Minibinder variants against a Haloarculaceae thiol-specific antioxidant domain protein

The site poses a problem of mixed chemistry: an arginine-rich helix with exposed hydrophobic side chains lies beside a loop crowded with aspartates. A binder has to cover this surface while paying for the water it strips from charges of both signs. The target is an alkyl hydroperoxide reductase subunit C/thiol-specific antioxidant domain-containing protein from Haloarculaceae, and the binder is an 88-residue helical miniprotein.

Target sequence: MTDTTTGSDRYFDFELDNVGAGSATLTSERLAADHDYVLAVLLRNHYCPLCRDLVSRLADHYGEFATRGTAVVPVLPDIRERALVWHRRYELPFPMLADPTDDGVDDDRRDVPPDEFDAFAPFQRTIPSLPGVVLFECVEDRLRIVSRHGGPKPQDVPTIDALVDRIDVHRDDGTVDVGDGVRADG

Starting binder: SSKEAKQELRELAAKLLAGGGSISMEAYERLQRIMKRMSLEDLQELVQEFAARIAELQAAGNPEDDDEIDFNEVMKVAVESFIQENFN

In silico complex, binder last:
Amino acid sequence: MTDTTTGSDRYFDFELDNVGAGSATLTSERLAADHDYVLAVLLRNHYCPLCRDLVSRLADHYGEFATRGTAVVPVLPDIRERALVWHRRYELPFPMLADPTDDGVDDDRRDVPPDEFDAFAPFQRTIPSLPGVVLFECVEDRLRIVSRHGGPKPQDVPTIDALVDRIDVHRDDGTVDVGDGVRADG
Amino acid sequence: SSKEAKQELRELAAKLLAGGGSISMEAYERLQRIMKRMSLEDLQELVQEFAARIAELQAAGNPEDDDEIDFNEVMKVAVESFIQENFN
Repeated sequence: MTDTTTGSDRYFDFELDNVGAGSATLTSERLAADHDYVLAVLLRNHYCPLCRDLVSRLADHYGEFATRGTAVVPVLPDIRERALVWHRRYELPFPMLADPTDDGVDDDRRDVPPDEFDAFAPFQRTIPSLPGVVLFECVEDRLRIVSRHGGPKPQDVPTIDALVDRIDVHRDDGTVDVGDGVRADG
Repeated sequence: SSKEAKQELRELAAKLLAGGGSISMEAYERLQRIMKRMSLEDLQELVQEFAARIAELQAAGNPEDDDEIDFNEVMKVAVESFIQENFN
């Protein structure tokens, strides 16, 4: 007797404003229908040299993700206008999502800068620091969590090669007979 | 009055910047309500004020000003978007 809730705990659905490539409103369903993977890039809404470096490197290597059926999707925990400023400043070739908190909070609680996502809050809570990434597999119009990476140090943010390798390993496990597999370090 | 709303907007922007520059949907909606009470001329003057501050900070070239530059760009775009949606 199989509990059907185990699989559903690993799926993630969203609908957010998009100021970058694609439709003005971007959904997890549309992304899953059009891609094999989604790499969500969780950014900070203020000064972040690591964020700038990461999105620039992803933009420079976008072709490597695109040839692997992977959408690169930066997400900013702020209003649409901030996402637009970022998108224009860095001339990014992919979507740029705005995920501001929906909670009506008292303005008097503005003493601490919040990097607070709304839809992506569950992932933010499991990543020690921003920027971070979440890799999703696209399954039947839904996003299924594969892995997450991030932390307070530069080395905690994966390299482009590591992200590409992670996608390749996951694709091979799902589509290729493992009996013939040769390890990358071999 | 439009002048009073303009001053209210400056005060809210200063408070948001002092709090780190993040703008929640509630703060954004309050900015929109303030702008609805402003004349086109006063809105255009605010755009110029935010742009002048950006230029001043960029000319100084201090990396520690990057957050304030970003905030002023966001405010400028928010006012410009309001003008476009309500006067054009």

All structures and effects on binding here are a prediction model's presumably reasonable guesses, and none is measured. Each trial mutates the incumbent, the best design so far. Target residues are labelled as such, and all others belong to the binder.

Trial 1. According to the prediction, S81Y makes the binder better at holding the target. The serine, on helix 4, only grazes target E81, whereas tyrosine lies against target R80, E81 and L84. The ring probably helps by covering surface that serine cannot reach. The I23 backbone also gains a hydrogen bond to target D78. S81Y is carried forward.

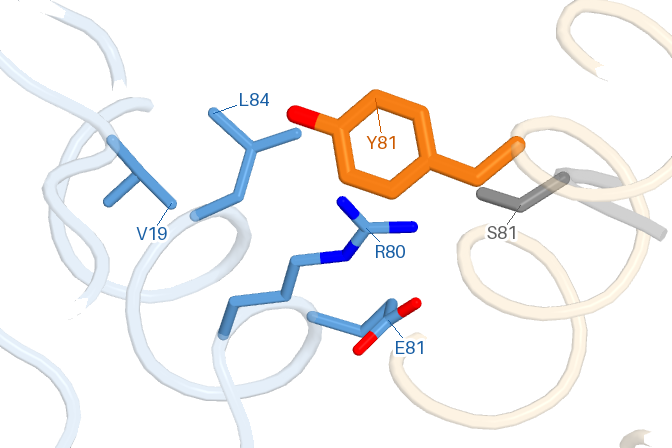
S81Y beside target R80, E81 and L84, with the old side chain gray, the new one orange and target residues blue. Only one of the repeated predictions is pictured each time, with dashes for its possible hydrogen bonds; the text follows the consensus of the predictions, so the two can differ.

Trial 2. Per the model, Y81D probably lowers affinity sharply. Aspartate gives up the ring's packing and finds no lasting partner, and the salt bridges from D70 to target R82 and from E85 to target R80 disappear. A short acid seems a poor substitute for an aromatic ring here.

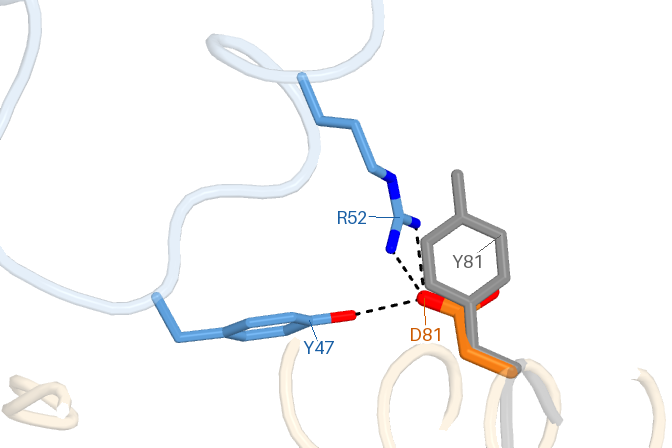
Y81D with target Y47 and R52, the old binder superposed on the new pose.

Trial 3. Summed up briefly, the forecast for S24H+V74D is much worse. In the incumbent, loop residue S24 hydrogen-bonds to the backbone of target D103, and V74 on helix 4 nestles among target I79, E81 and R82. The variant cannot be placed reliably. Burying a carboxylate at 74 is a plausible cause, though the histidine may contribute.

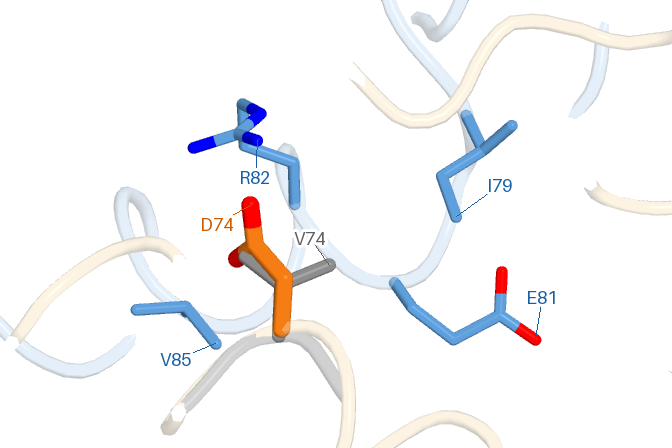
V74D among target I79, E81, R82 and V85, overlaid on the incumbent's pose.

Trial 4. F71E+E73L is predicted to make the binder far worse at holding the target. Both sit on helix 4, where F71 only brushes target R82, while E73 rests on target V85 and pairs with target R89. No dependable binding mode emerges. Leucine cannot keep the salt bridge, and losing phenylalanine may disturb the binder's own packing.

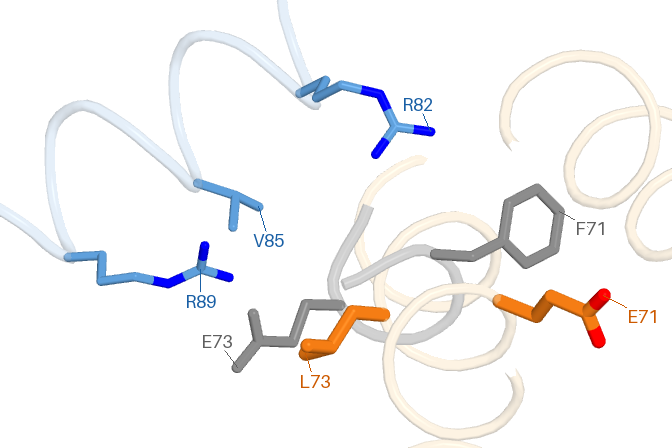
F71E+E73L near target R82, V85 and R89, overlaid on the incumbent's pose.

Trial 5. Per the model, I23N+Y28H+D70L probably lowers affinity a great deal. Loop residue I23 and helix 2 residue Y28 normally cover target I79, Y28 hydrogen-bonds to target E81, and D70 on helix 4 bridges target R82 and R89. With hydrophobic and charged contacts altered together and no trustworthy complex, the loss cannot be apportioned.

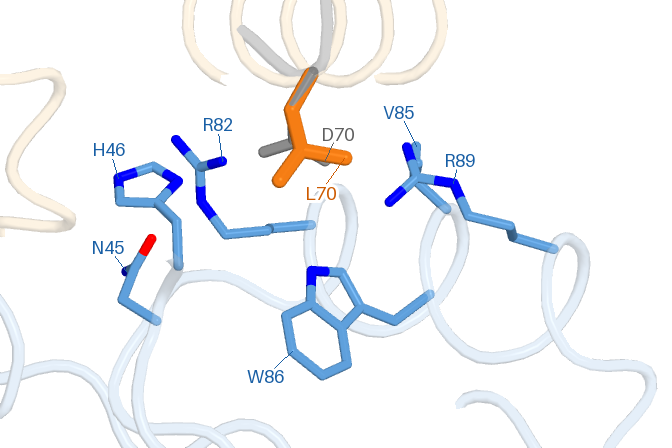
D70L facing target R82, W86 and R89, overlaid on the incumbent's pose.

Trial 6. In short, K15S+Y81D is computed to be much worse. K15 on helix 1 makes only glancing contact with target V105 and R109, while Y81 has substantial packing to lose. The variant's placement is uncertain. Y81D alone does comparable damage in trial 2, so this says little about K15S.

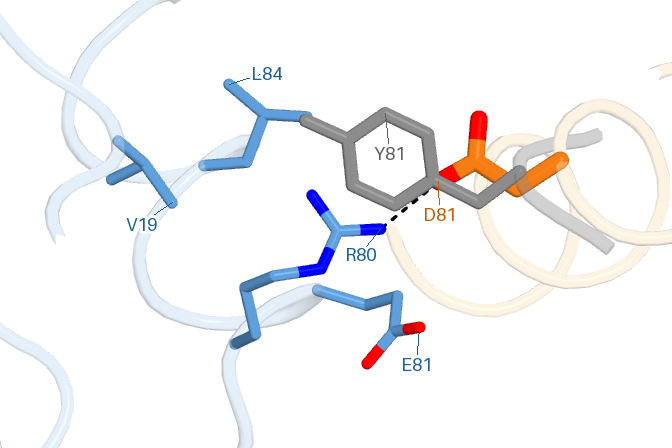
Y81D beside target V19, R80, E81 and L84.

Trial 7. According to the prediction, K15S+E26G makes the binder far better at holding the target. E26 on helix 2 puts a negative charge near target D106. Glycine removes it and forms a backbone hydrogen bond to target D103, while S15 has no persistent contact. S22 and S24 settle against target D115 and P114 respectively, although Y81 leaves target E81. Relief of repulsion is a likely explanation, but neither mutation is tested alone. Both join the incumbent.

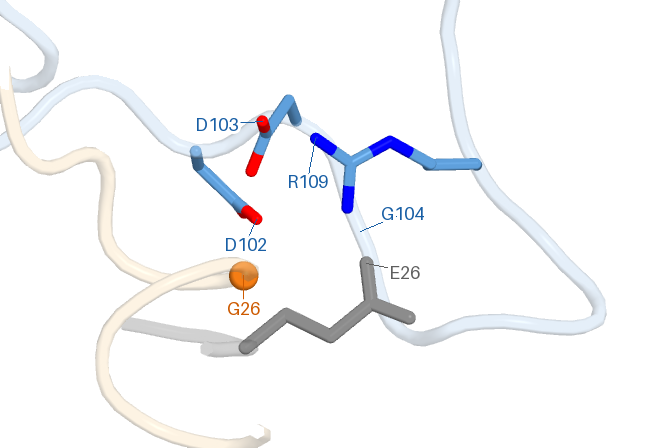
E26G beside target D102, D103, G104 and R109.

Trial 8. Per the model, V77A probably lowers affinity. Valine on helix 4 spans target E81 and V85, and alanine reaches only the former. The binder shifts, losing the contacts of S22 with target N45 and D115 and of I23 with target D78. The two missing methyl groups apparently help seat the wider interface.

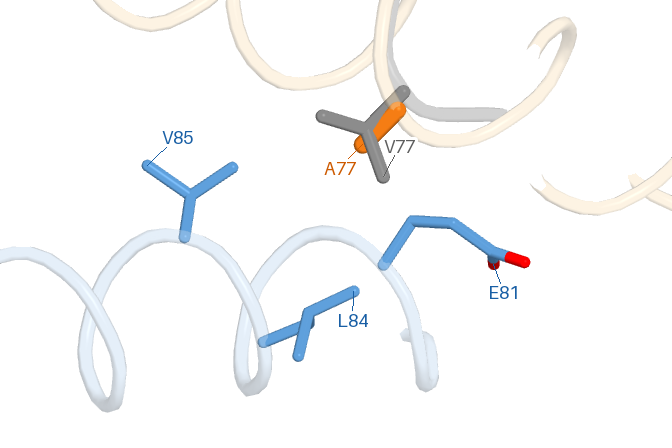
V77A against target E81, L84 and V85.

Trial 9. The predicted verdict on E29G+E73D+E85L is much worse. E29 on helix 2 merely skims target V105, but on helix 4, E73 pairs with target R89 and E85 with target R80. The model finds no convincing arrangement for the variant. Shortening one acid and removing the other could cost both bridges, and glycine may loosen helix 2.

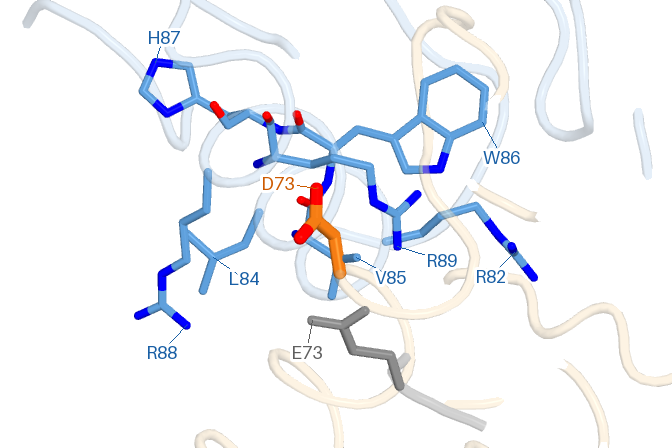
E73D near target V85, R88 and R89, overlaid on the incumbent's pose.

Trial 10. S24N+Y81L is predicted to weaken the binder's hold. S24 hydrogen-bonds to target D103 and leans on target P114, whereas asparagine just grazes target D106. Leucine at 81 touches target E81 but lacks tyrosine's contact with target L84 and hydrogen bond to target R88. M25 gains target D102, which seemingly cannot offset these losses and others at S22 and I23.

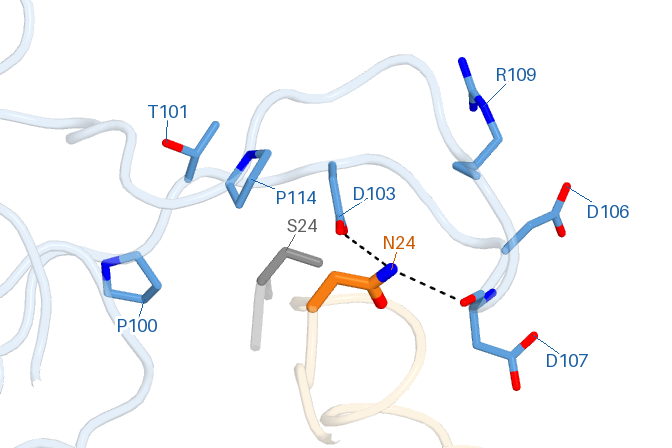
S24N among target D103, D106 and P114.

Trial 11. Per the model, Y81D probably lowers affinity in the present incumbent too. This time aspartate forms a salt bridge with target R80, but it sits near the like-charged target E81, and E85 loses its own bridge to that arginine. The binder appears to swap one ion pair for another while forfeiting the ring's contacts with target L84 and R88.

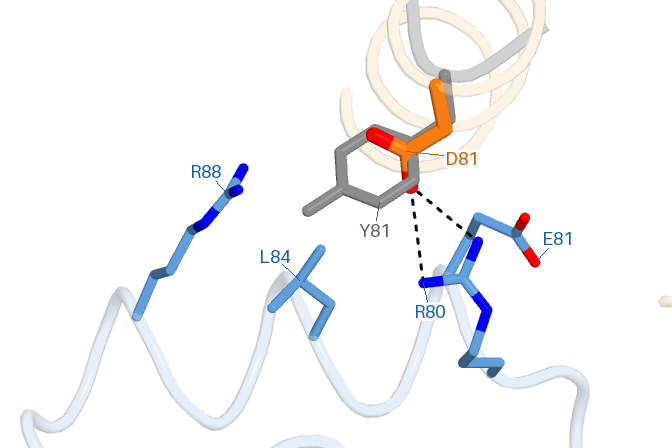
Y81D with target R80, E81, L84 and R88.

Trial 12. Put briefly, R33N+V74I+E85N is expected to be far worse. R33 on helix 2 has no regular partner, V74 fits among target I79, E81, R82 and V85, and E85 bridges to target R80. The variant has no reliable docking position. Isoleucine may overfill a snug site, but losing the charge at 85 could matter as much.

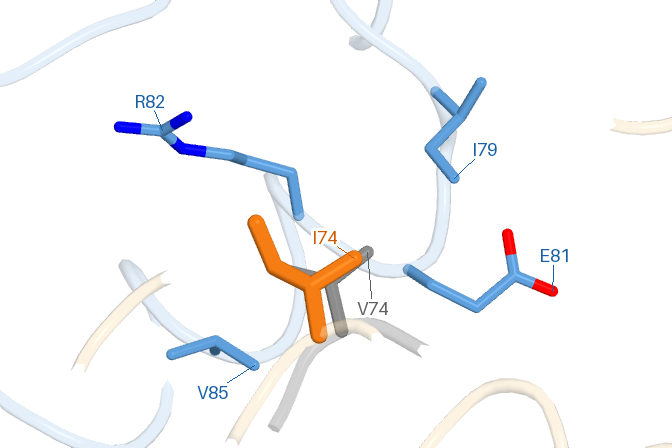
V74I among target I79, E81, R82 and V85, overlaid on the incumbent's pose.

Trial 13. According to the prediction, D70E+V77A leaves the binder worse at holding the target. Glutamate keeps the bridges to target R82 and R89 and the hydrogen bond to target W86, and adds packing against target R89. Alanine again loses target V85, and S22, S24 and Y81 shed packing contacts. Given trial 8, V77A could account for the decline.

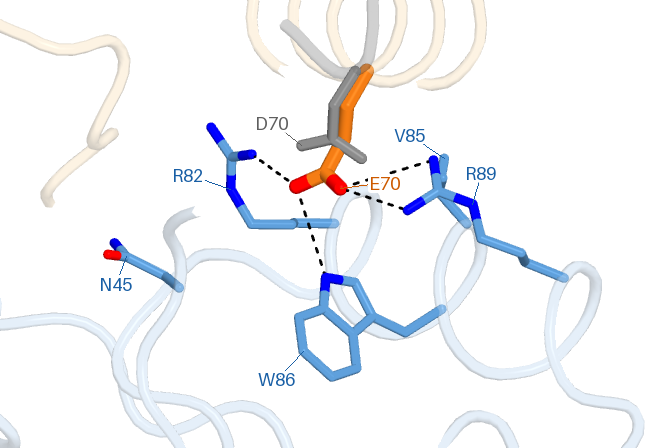
D70E facing target R82, W86 and R89.

Trial 14. Per the model, S24I+D67W+E73L probably cuts affinity severely. Each mutation removes a polar link: from S24 to target D103, from D67 on helix 4 to the backbone of target Y47, and from E73 to target R89. W67 and L73 still lie against target Y47 and V85 respectively, but nonpolar contact seems inadequate compensation. E29 also ends up near the like-charged target D102.

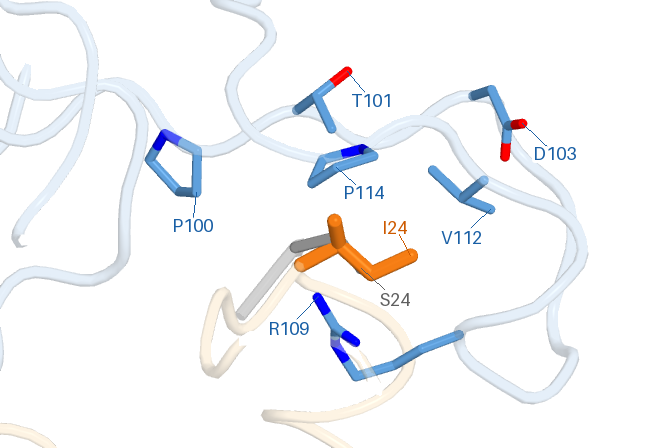
S24I near target T101, D103 and P114.

Trial 15. The computed verdict on Y28K+E73Q+A78T is much worse. Lysine at 28 gains a salt bridge to target E81 but approaches the positive target R80. Glutamine reduces the ion pair with target R89 to a hydrogen bond, and threonine on helix 4 only brushes target E81, where alanine packs. The new bridge apparently cannot pay for these changes and the packing lost at S22 and S24.

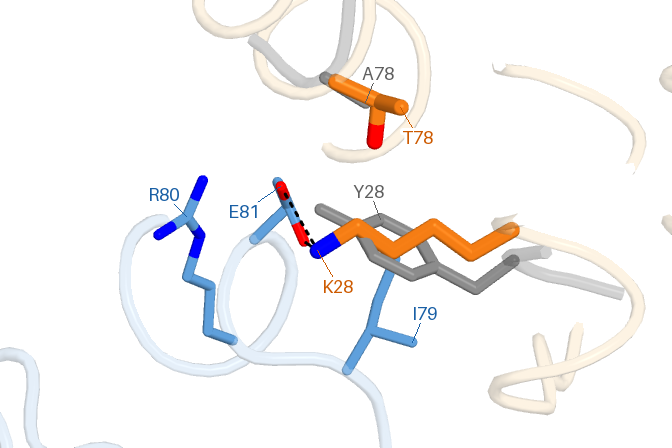
Y28K and A78T around target I79, R80 and E81.

Trial 16. According to the prediction, E29R+D70E+A78I improves the binder's hold. Where E29 hardly reaches the target, arginine bridges target D102 and D106 and hydrogen-bonds to the backbone of target G104 and V105. E70 keeps aspartate's partners and adds target R52, while I78 extends alanine's packing to target I79. The binder shifts, and S22 loses several contacts. Better charge matching and fuller packing plausibly share the credit, and all three mutations are carried forward.

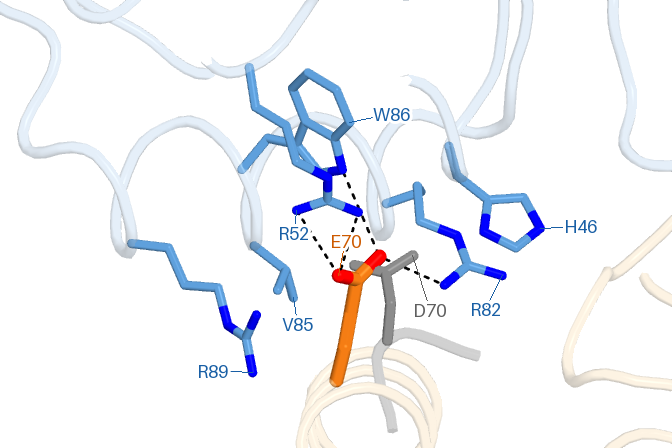
D70E with target R52, R82, W86 and R89.

Trial 17. Per the model, R33E+V77M probably lowers affinity. In the new incumbent R33 pairs with target D106, and glutamate there makes no stable contact. Methionine touches target E81 and L84 just as valine now does. Charge reversal beside the acidic loop is the likelier cause, although a cost from methionine's bulk is not excluded.

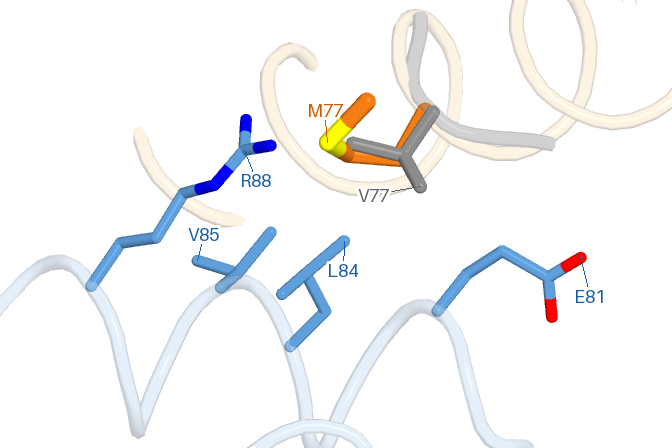
V77M against target E81, L84, V85 and R88.

Trial 18. In brief, the prediction for Y28Q+E73I+V77K is far worse. The mutations remove the ring lying on target I79 and E81, delete the acid paired with target R89, and put a charge where valine meets target L84. No credible complex results, so any of the three may be responsible.

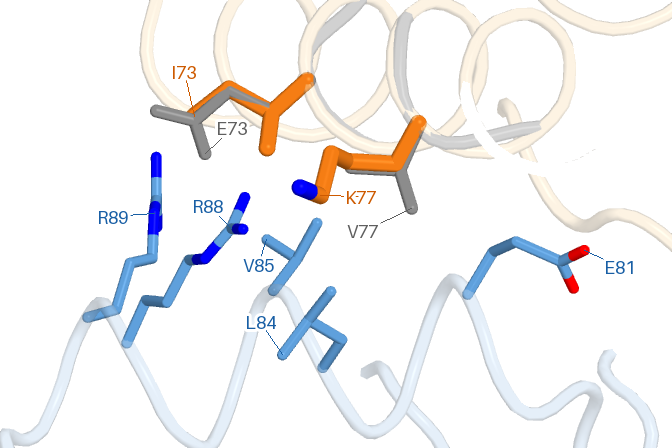
V77K and E73I near target E81, L84, V85 and R89, overlaid on the incumbent's pose.

The best design is that of trial 16, K15S+E26G+E29R+D70E+A78I+S81Y. It is predicted to bind far better than the start, and its interface is modelled with confidence.

Final binder: SSKEAKQELRELAASLLAGGGSISMGAYRRLQRIMKRMSLEDLQELVQEFAARIAELQAAGNPEDDDEIEFNEVMKVIVEYFIQENFN

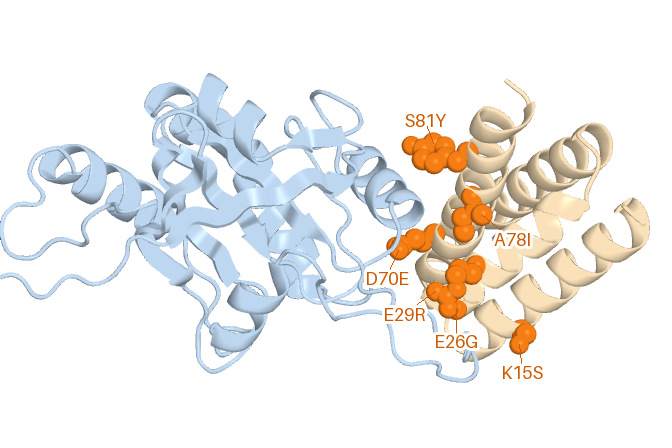
The final complex, with the target pale blue, the binder pale orange and side chains that differ from the start as orange spheres.

The predictions favor a binder whose helix 4 lays a hydrophobic strip along target I79 to V85: valines at 74 and 77, isoleucine at 78 and tyrosine at 81, supported by I23 and Y28. Acids flank that strip, with E70 meeting target R52, R82 and R89, E73 meeting target R89, and E85 meeting target R80. Facing the target's acidic loop, they favor a small neutral residue at 26 and arginines at 29 and 33.

The changes to avoid are shrinking 77, putting charge into the strip, neutralizing the flanking acids, and pointing acids at the target's aspartates. Only the preferences at 77 and 81 rest on single mutations, and the rest are inferred from combinations and their modelled contacts.